An arginine near the C-terminus of inosine-5'-monophosphate dehydrogenase from Nitrospirota stood out at this largely helical site, where it met two glutamates and a methionine of a 63-residue minibinder. All structures and outcomes here were predicted by computation, not measured.

Target sequence: MRATEYFVHACDPKTLVVRQIMEDAVVRVSPGASAMHVAEVLSDHTFGSLPVVEADGTLRGLVTEFDLLRAVEQGHDLRNITAADIMTTNVITATEEMPLMDLIHLLQERHLIRVPVVKDHKLIGMVARRDVVFAYVKARATYWP

Starting binder: DEELEELIEKFIDKAYKAYKNGELTKKEYIEILKRLFEFMLENVNLDEDEKYITKFVIDELSR

Here is the predicted structure of the unmutated complex.
Amino acid sequence: MRATEYFVHACDPKTLVVRQIMEDAVVRVSPGASAMHVAEVLSDHTFGSLPVVEADGTLRGLVTEFDLLRAVEQGHDLRNITAADIMTTNVITATEEMPLMDLIHLLQERHLIRVPVVKDHKLIGMVARRDVVFAYVKARATYWP
Amino acid sequence: DEELEELIEKFIDKAYKAYKNGELTKKEYIEILKRLFEFMLENVNLDEDEKYITKFVIDELSR
């Protein structure tokens, strides 16, 4: 459970920020992980992308299902190439203080499903379109005395 | 408008509880949410930011 999460049910949805809606338990891989391992991780989960993260938590890149498909199409053996070899390094990210409106604009304008949340170059979470929906529903669900 | 918005929000809470209690399938829950947000968009005087967020949520629930 997020340590910084407070009563989403009782707040104006317009005041939500990314840290209140993001997933902070993030599945990740190291830059040296094989592309085959990345493929196995992605197949075991419902998300379509995987952050590539150094041991110290620094975000280095993002590998999508498309990156894997492209590598296969190019004739690469996924056992012989790494996450670092196929990842996108110019990663679009969010900050923990980013307002909900800015997050929605980012997701819509850049056609993104899920983005890393970064603080001081460290991956601290991921936020997806579904997280926005969930947070909005919770903010609108109000306890009435 | 405030009374209507509060009523819609109460129904959102009730739908969530019904879903968690096994009284609604996931599909039924999503459809109820879409209907409630659509009704809110049509009948509550939301500001432009609220309309934008609500439309985004409806679209995502429709996927």

That arginine was Arg140. The binder's first two helices lay against the target from Tyr136 to Ala141, while its third covered a patch including Met101, Ile104 and Val133. Residues numbered 100 or higher always belong to the target, and lower numbers to the binder unless stated otherwise.

Predicted binding under p.Glu2His/p.Glu9Asp was improved. Position 2 made no lasting target contact with either side chain. Further along helix 1, Asp9 kept the salt bridge to Arg140 and added packing against Trp144, while Thr54 lost its hydrogen bond to Tyr136 and Val57 its contact with Val133. Both mutations were carried forward into the incumbent, the best design so far, with their contributions still unseparated.

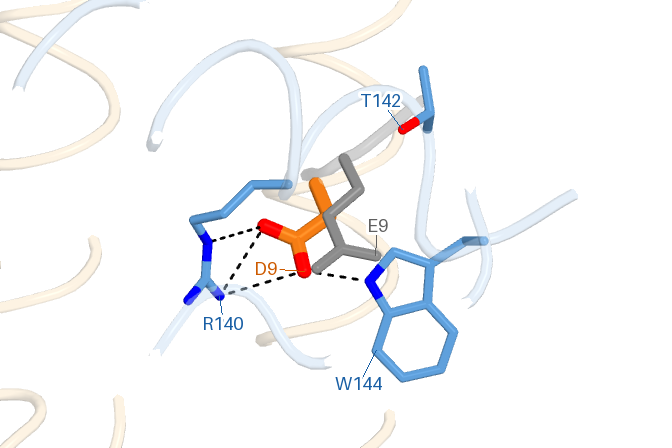
The p.Glu9Asp mutation, with the old side chain gray, the new one orange, and target Arg140, Thr142 and Trp144 blue. Only one of the repeated predictions is pictured each time, with dashes for its possible hydrogen bonds; the text follows the consensus of the predictions, so the two can differ.

When p.Tyr52Ser/p.Ile53Tyr was modeled, the complex was greatly destabilized. In helix 3, Tyr52 had covered Met101 and Ile104 and hydrogen-bonded to His105, while Ile53 had rested against Met101, Ile104 and Tyr136. The variant could not be placed reliably, so lost packing and crowding remained only possible explanations.

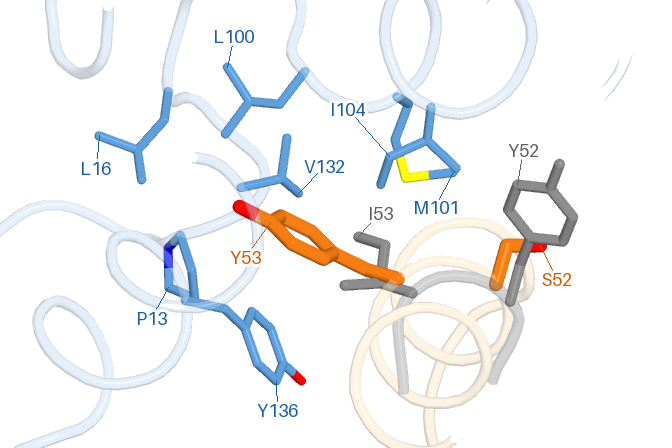
The p.Tyr52Ser/p.Ile53Tyr mutations near target Leu100, Met101, Ile104 and Tyr136.

The sequence containing p.Asp9Glu was predicted to bind more loosely. Glutamate still paired with Arg140 but gave up Trp144; Glu50 approached the like-charged target Asp12, and Thr54 regained its hydrogen bond. Because His2 stayed, this reversal isolated position 9 and suggested that the shorter acid fitted better.

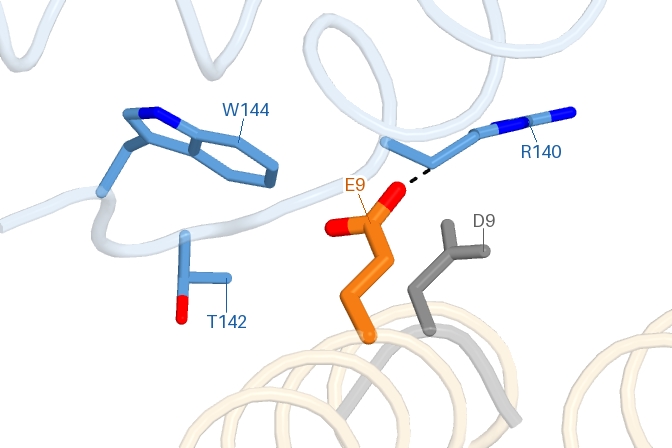
The p.Asp9Glu mutation beside target Arg140, Thr142 and Trp144.

The p.Asp13Lys variant was predicted to bind far better. Lys13, in helix 1, stayed against Ala141 and added hydrogen bonds to the backbone of Trp144 and Pro145, while Tyr16 gained packing against Lys138. A long side chain ending in an amine can donate to backbone oxygens as aspartate cannot, which plausibly helped it engage the target's tail. This became the incumbent.

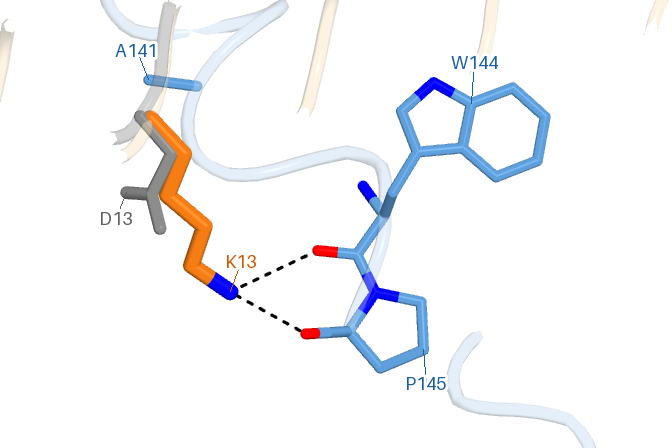
The p.Asp13Lys mutation with target Ala141, Trp144 and Pro145.

Computed binding under p.Ile30Phe/p.Met40Glu was roughly preserved. In helix 2, Ile30 had only grazed Arg130, whereas Phe30 lay against Phe134. Glu40 replaced methionine's packing on Arg140 with a salt bridge, but Glu5 lost its own bridge, and Asp9 and Phe37 their packing there. Gains and losses may have cancelled, and the incumbent stayed.

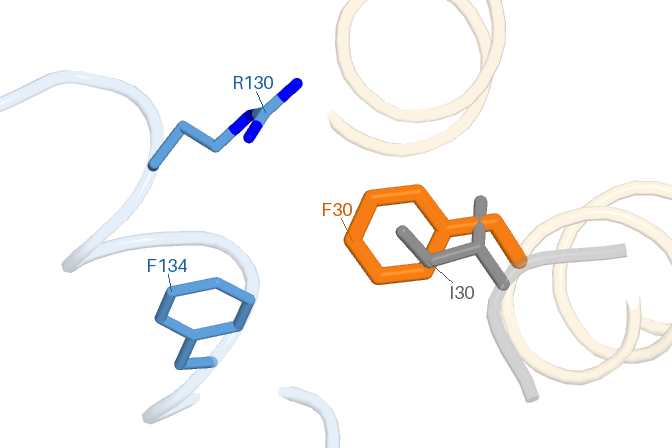
The p.Ile30Phe mutation with target Arg130 and Phe134.

When p.Met40Glu/p.Tyr52Glu was modeled, the complex was strongly destabilized. Acids replaced the side chains that had covered Arg140 and the Met101, Ile104 and His105 patch, and no dependable binding arrangement emerged. Glu40 had been tolerated alongside Phe30, but neither mutation could be blamed alone.

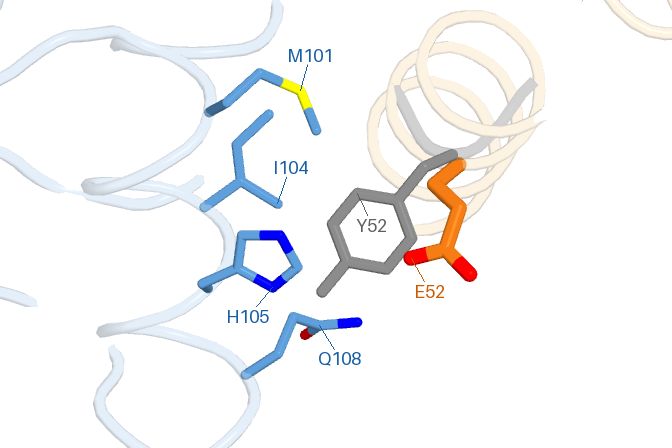
The p.Tyr52Glu mutation, overlaid on the earlier design's pose, with target Met101, Ile104, His105 and Gln108.

The sequence containing p.Glu5Lys was expected to bind more loosely. Glu5 in helix 1 had formed a salt bridge with Arg140, which lysine merely brushed, and Asp9 lost its packing there too. Replacing an attraction with a like charge probably outweighed the new contacts made by Glu50, Val57 and Glu60.

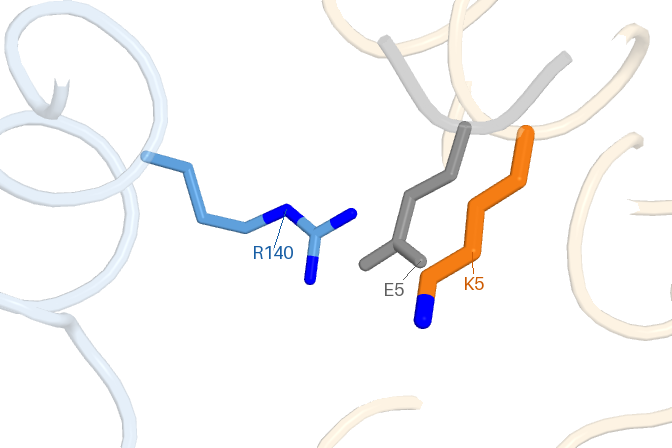
The p.Glu5Lys mutation beside target Arg140.

The p.Lys13Ile variant bound far worse in the prediction. Isoleucine still rested on Ala141, but its hydrocarbon side chain could not hydrogen-bond to the backbone of Trp144 and Pro145. That loss likely contributed, although the contacts alone did not establish why the penalty was so large.

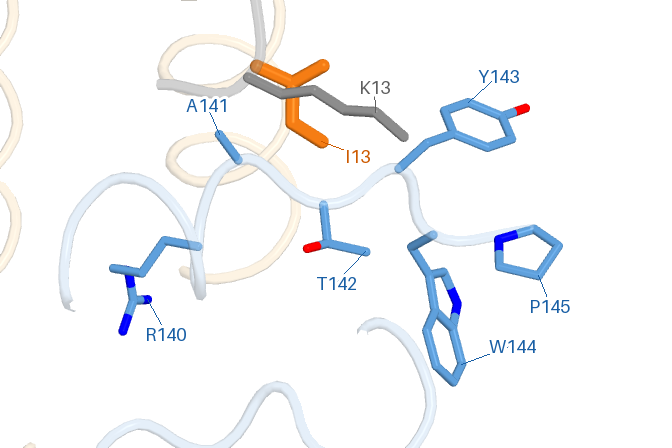
The p.Lys13Ile mutation with target residues Arg140 through Pro145.

Predicted binding under p.Ile30Phe/p.Tyr52Glu was essentially preserved. Phe30 again met Phe134, and Val57 regained Val133. Glu52 lost Ile104 but kept Met101 and the hydrogen bond to His105. The added packing may have offset the missing tyrosine ring, but neither mutation was retained.

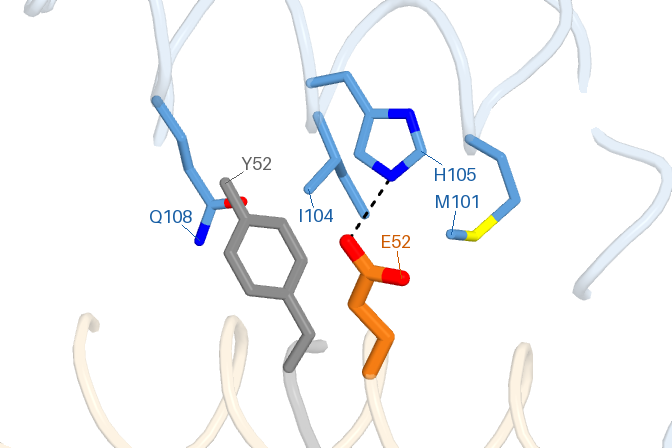
The p.Tyr52Glu mutation with target Met101, Ile104, His105 and Gln108.

When p.Asp9Glu was modeled again, now with Lys13 present, the complex was greatly destabilized. Both acids packed against Arg140 and formed a salt bridge with it, so the contacts did not explain the difference. Asp9 had no steady Trp144 contact in this incumbent, which argued against that contact as the whole reason aspartate was preferred.

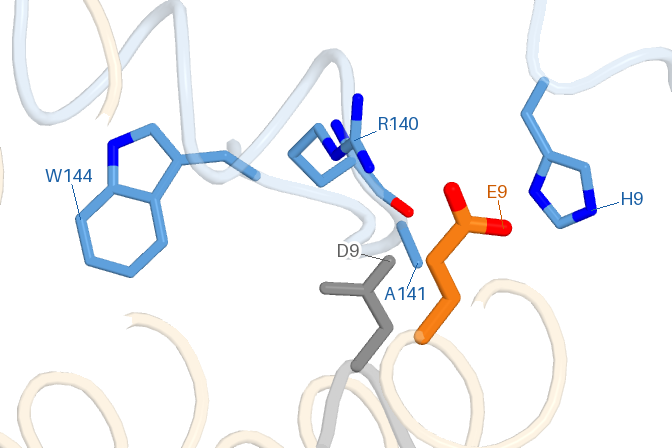
The p.Asp9Glu mutation among the target's His9, Arg140, Ala141 and Trp144.

The sequence containing p.Ile12Thr was predicted to bind much more loosely. Ile12 in helix 1 had sat against Ala141, whereas threonine only skimmed Ala141 and Val137, and Asp9 lost its packing on Arg140. The smaller, more polar side chain probably left this nonpolar surface poorly covered.

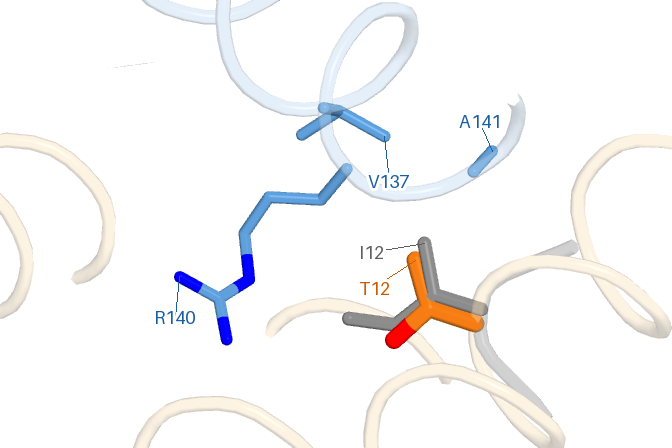
The p.Ile12Thr mutation with target Val137, Arg140 and Ala141.

The p.Arg63Leu variant was computed to bind worse. It removed the binder's terminal positive charge from beside Arg129, which might have relieved repulsion, but leucine found no lasting partner. Asp9 lost packing on Arg140, while Glu50 gained it on target Lys14. These shifts offered no clear explanation.

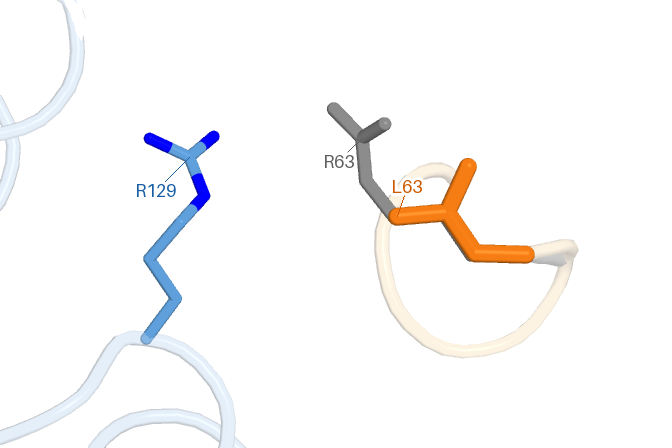
The p.Arg63Leu mutation near target Arg129.

Modeled binding under p.Tyr29Phe/p.Tyr52Glu was severely impaired. In helix 2, Tyr29 had lightly touched Phe134 and Val137, and Phe29 settled against Phe134. Glu52 again kept Met101 and His105 but lost Ile104. Since that loss had been tolerated alongside Phe30, the accompanying mutation appeared to matter, though the contacts did not show why.

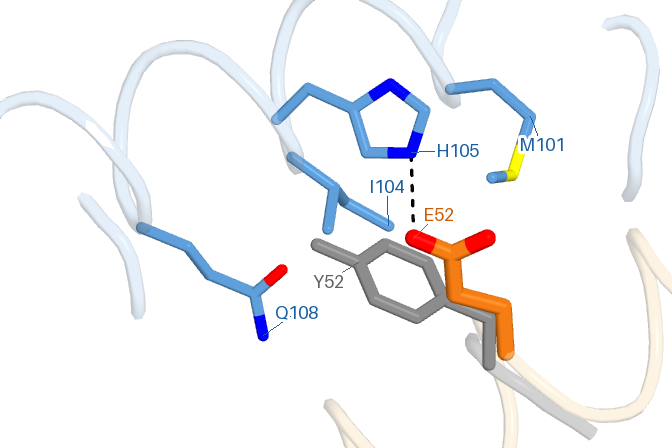
The p.Tyr52Glu mutation facing target Met101, Ile104, His105 and Gln108.

When p.Glu5Trp/p.Glu60Asp was modeled, the complex was sharply destabilized. Trp5 lay against Arg140 without a salt bridge. In helix 3, Asp60 switched its ionic partner from Arg129 to Arg130, and Asp59 took up Arg129. That helix gained packing while Asp9, Ile12 and Phe37 lost it around Arg140 and Ala141, suggesting an unfavorable shift that could not be assigned to either mutation.

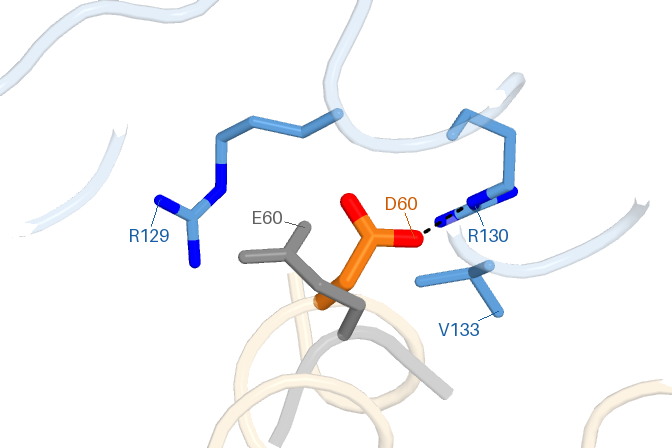
The p.Glu60Asp mutation with target Arg129, Arg130 and Val133.

The sequence containing p.Lys13Leu/p.Tyr16Asp was predicted to bind about as tightly as the incumbent. Leu13 kept Ala141 but lost the hydrogen bonds to the tail, and Asp16, a helical turn away, gave up tyrosine's contacts with Lys138 and Ala141. Glu5 gained packing on Arg140, which hardly explained the tolerance. The tail bonds thus seemed dispensable in this combination, which was not carried forward.

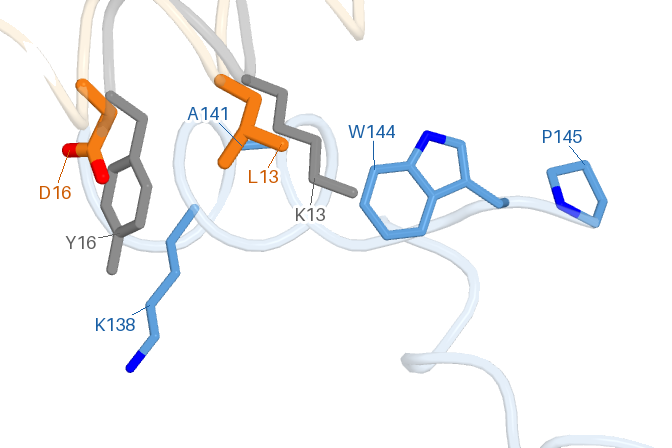
The p.Lys13Leu/p.Tyr16Asp mutations with target Lys138, Ala141, Trp144 and Pro145.

The p.Glu5Gln/p.Phe56Thr variant was expected to bind far worse. It neutralized an acid that had paired with Arg140 and removed a helix 3 ring that had spanned Ile104, Gln108, Arg129 and Val132. The prediction settled on no trustworthy placement, and either loss could have been responsible.

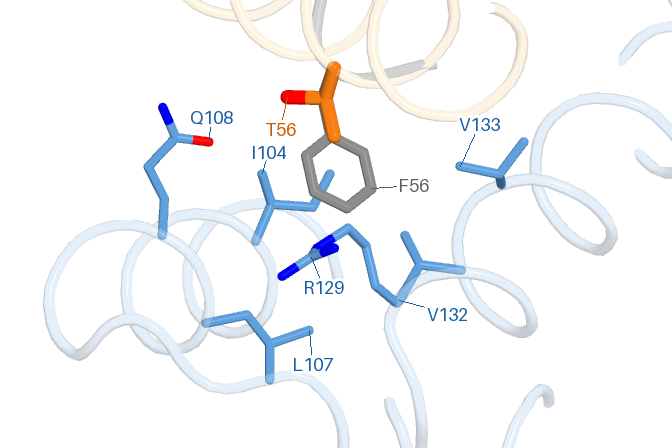
The p.Phe56Thr mutation near target Ile104, Gln108, Arg129 and Val132.

Predicted binding under p.Lys13Phe was impaired. The ring retained contact with Ala141 but could not replace lysine's hydrogen bonds to Trp144 and Pro145. A new salt bridge between Glu50 and target Lys14 apparently did not compensate.

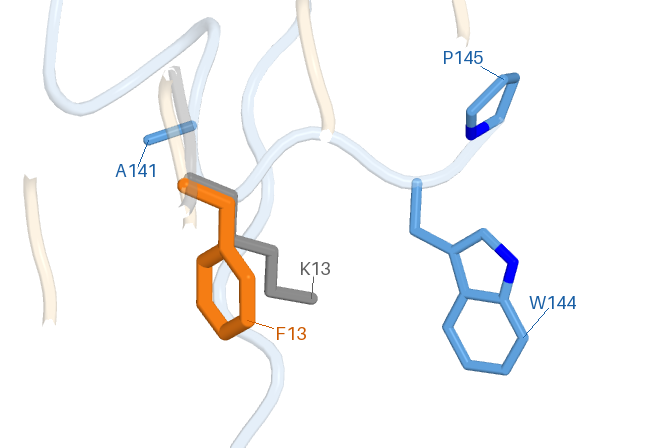
The p.Lys13Phe mutation with target Ala141, Trp144 and Pro145.

The best design overall carried p.Glu2His/p.Glu9Asp/p.Asp13Lys. It had a confidently modeled interface and was predicted to bind far better than the starting binder.

Final sequence: DHELEELIDKFIKKAYKAYKNGELTKKEYIEILKRLFEFMLENVNLDEDEKYITKFVIDELSR

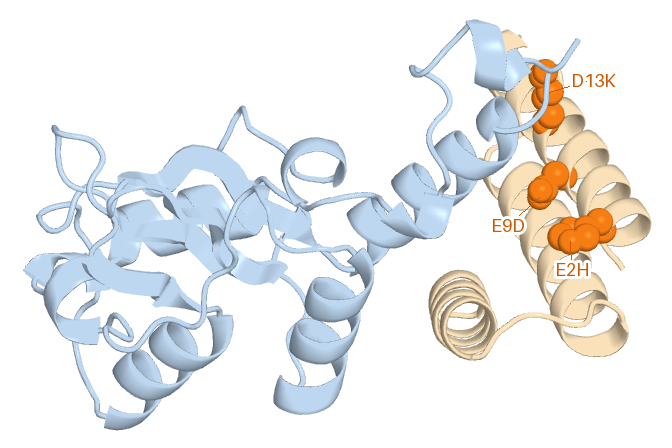
The final complex, with the target pale blue, the binder pale orange, and side chains differing from the start as orange spheres.

Around target Arg140, the predictions favored glutamate at binder position 5 and specifically aspartate at 9. They also favored a hydrophobic isoleucine at 12 against Ala141, and a lysine at 13 reaching the backbone of the target's tail. In helix 3, Tyr52, Ile53 and Phe56 supplied aromatic and aliphatic packing around Ile104, and Glu60 paired with Arg129, although none of these four was mutated alone.

The predictions disfavored reversing the charge at 5, lengthening the acid at 9, placing threonine at 12 or leucine at 63, and replacing Lys13 alone with isoleucine or phenylalanine. They also counseled against shrinking the helix 3 aromatics: every variant that did so was predicted to bind far worse, except the one pairing Glu52 with Phe30.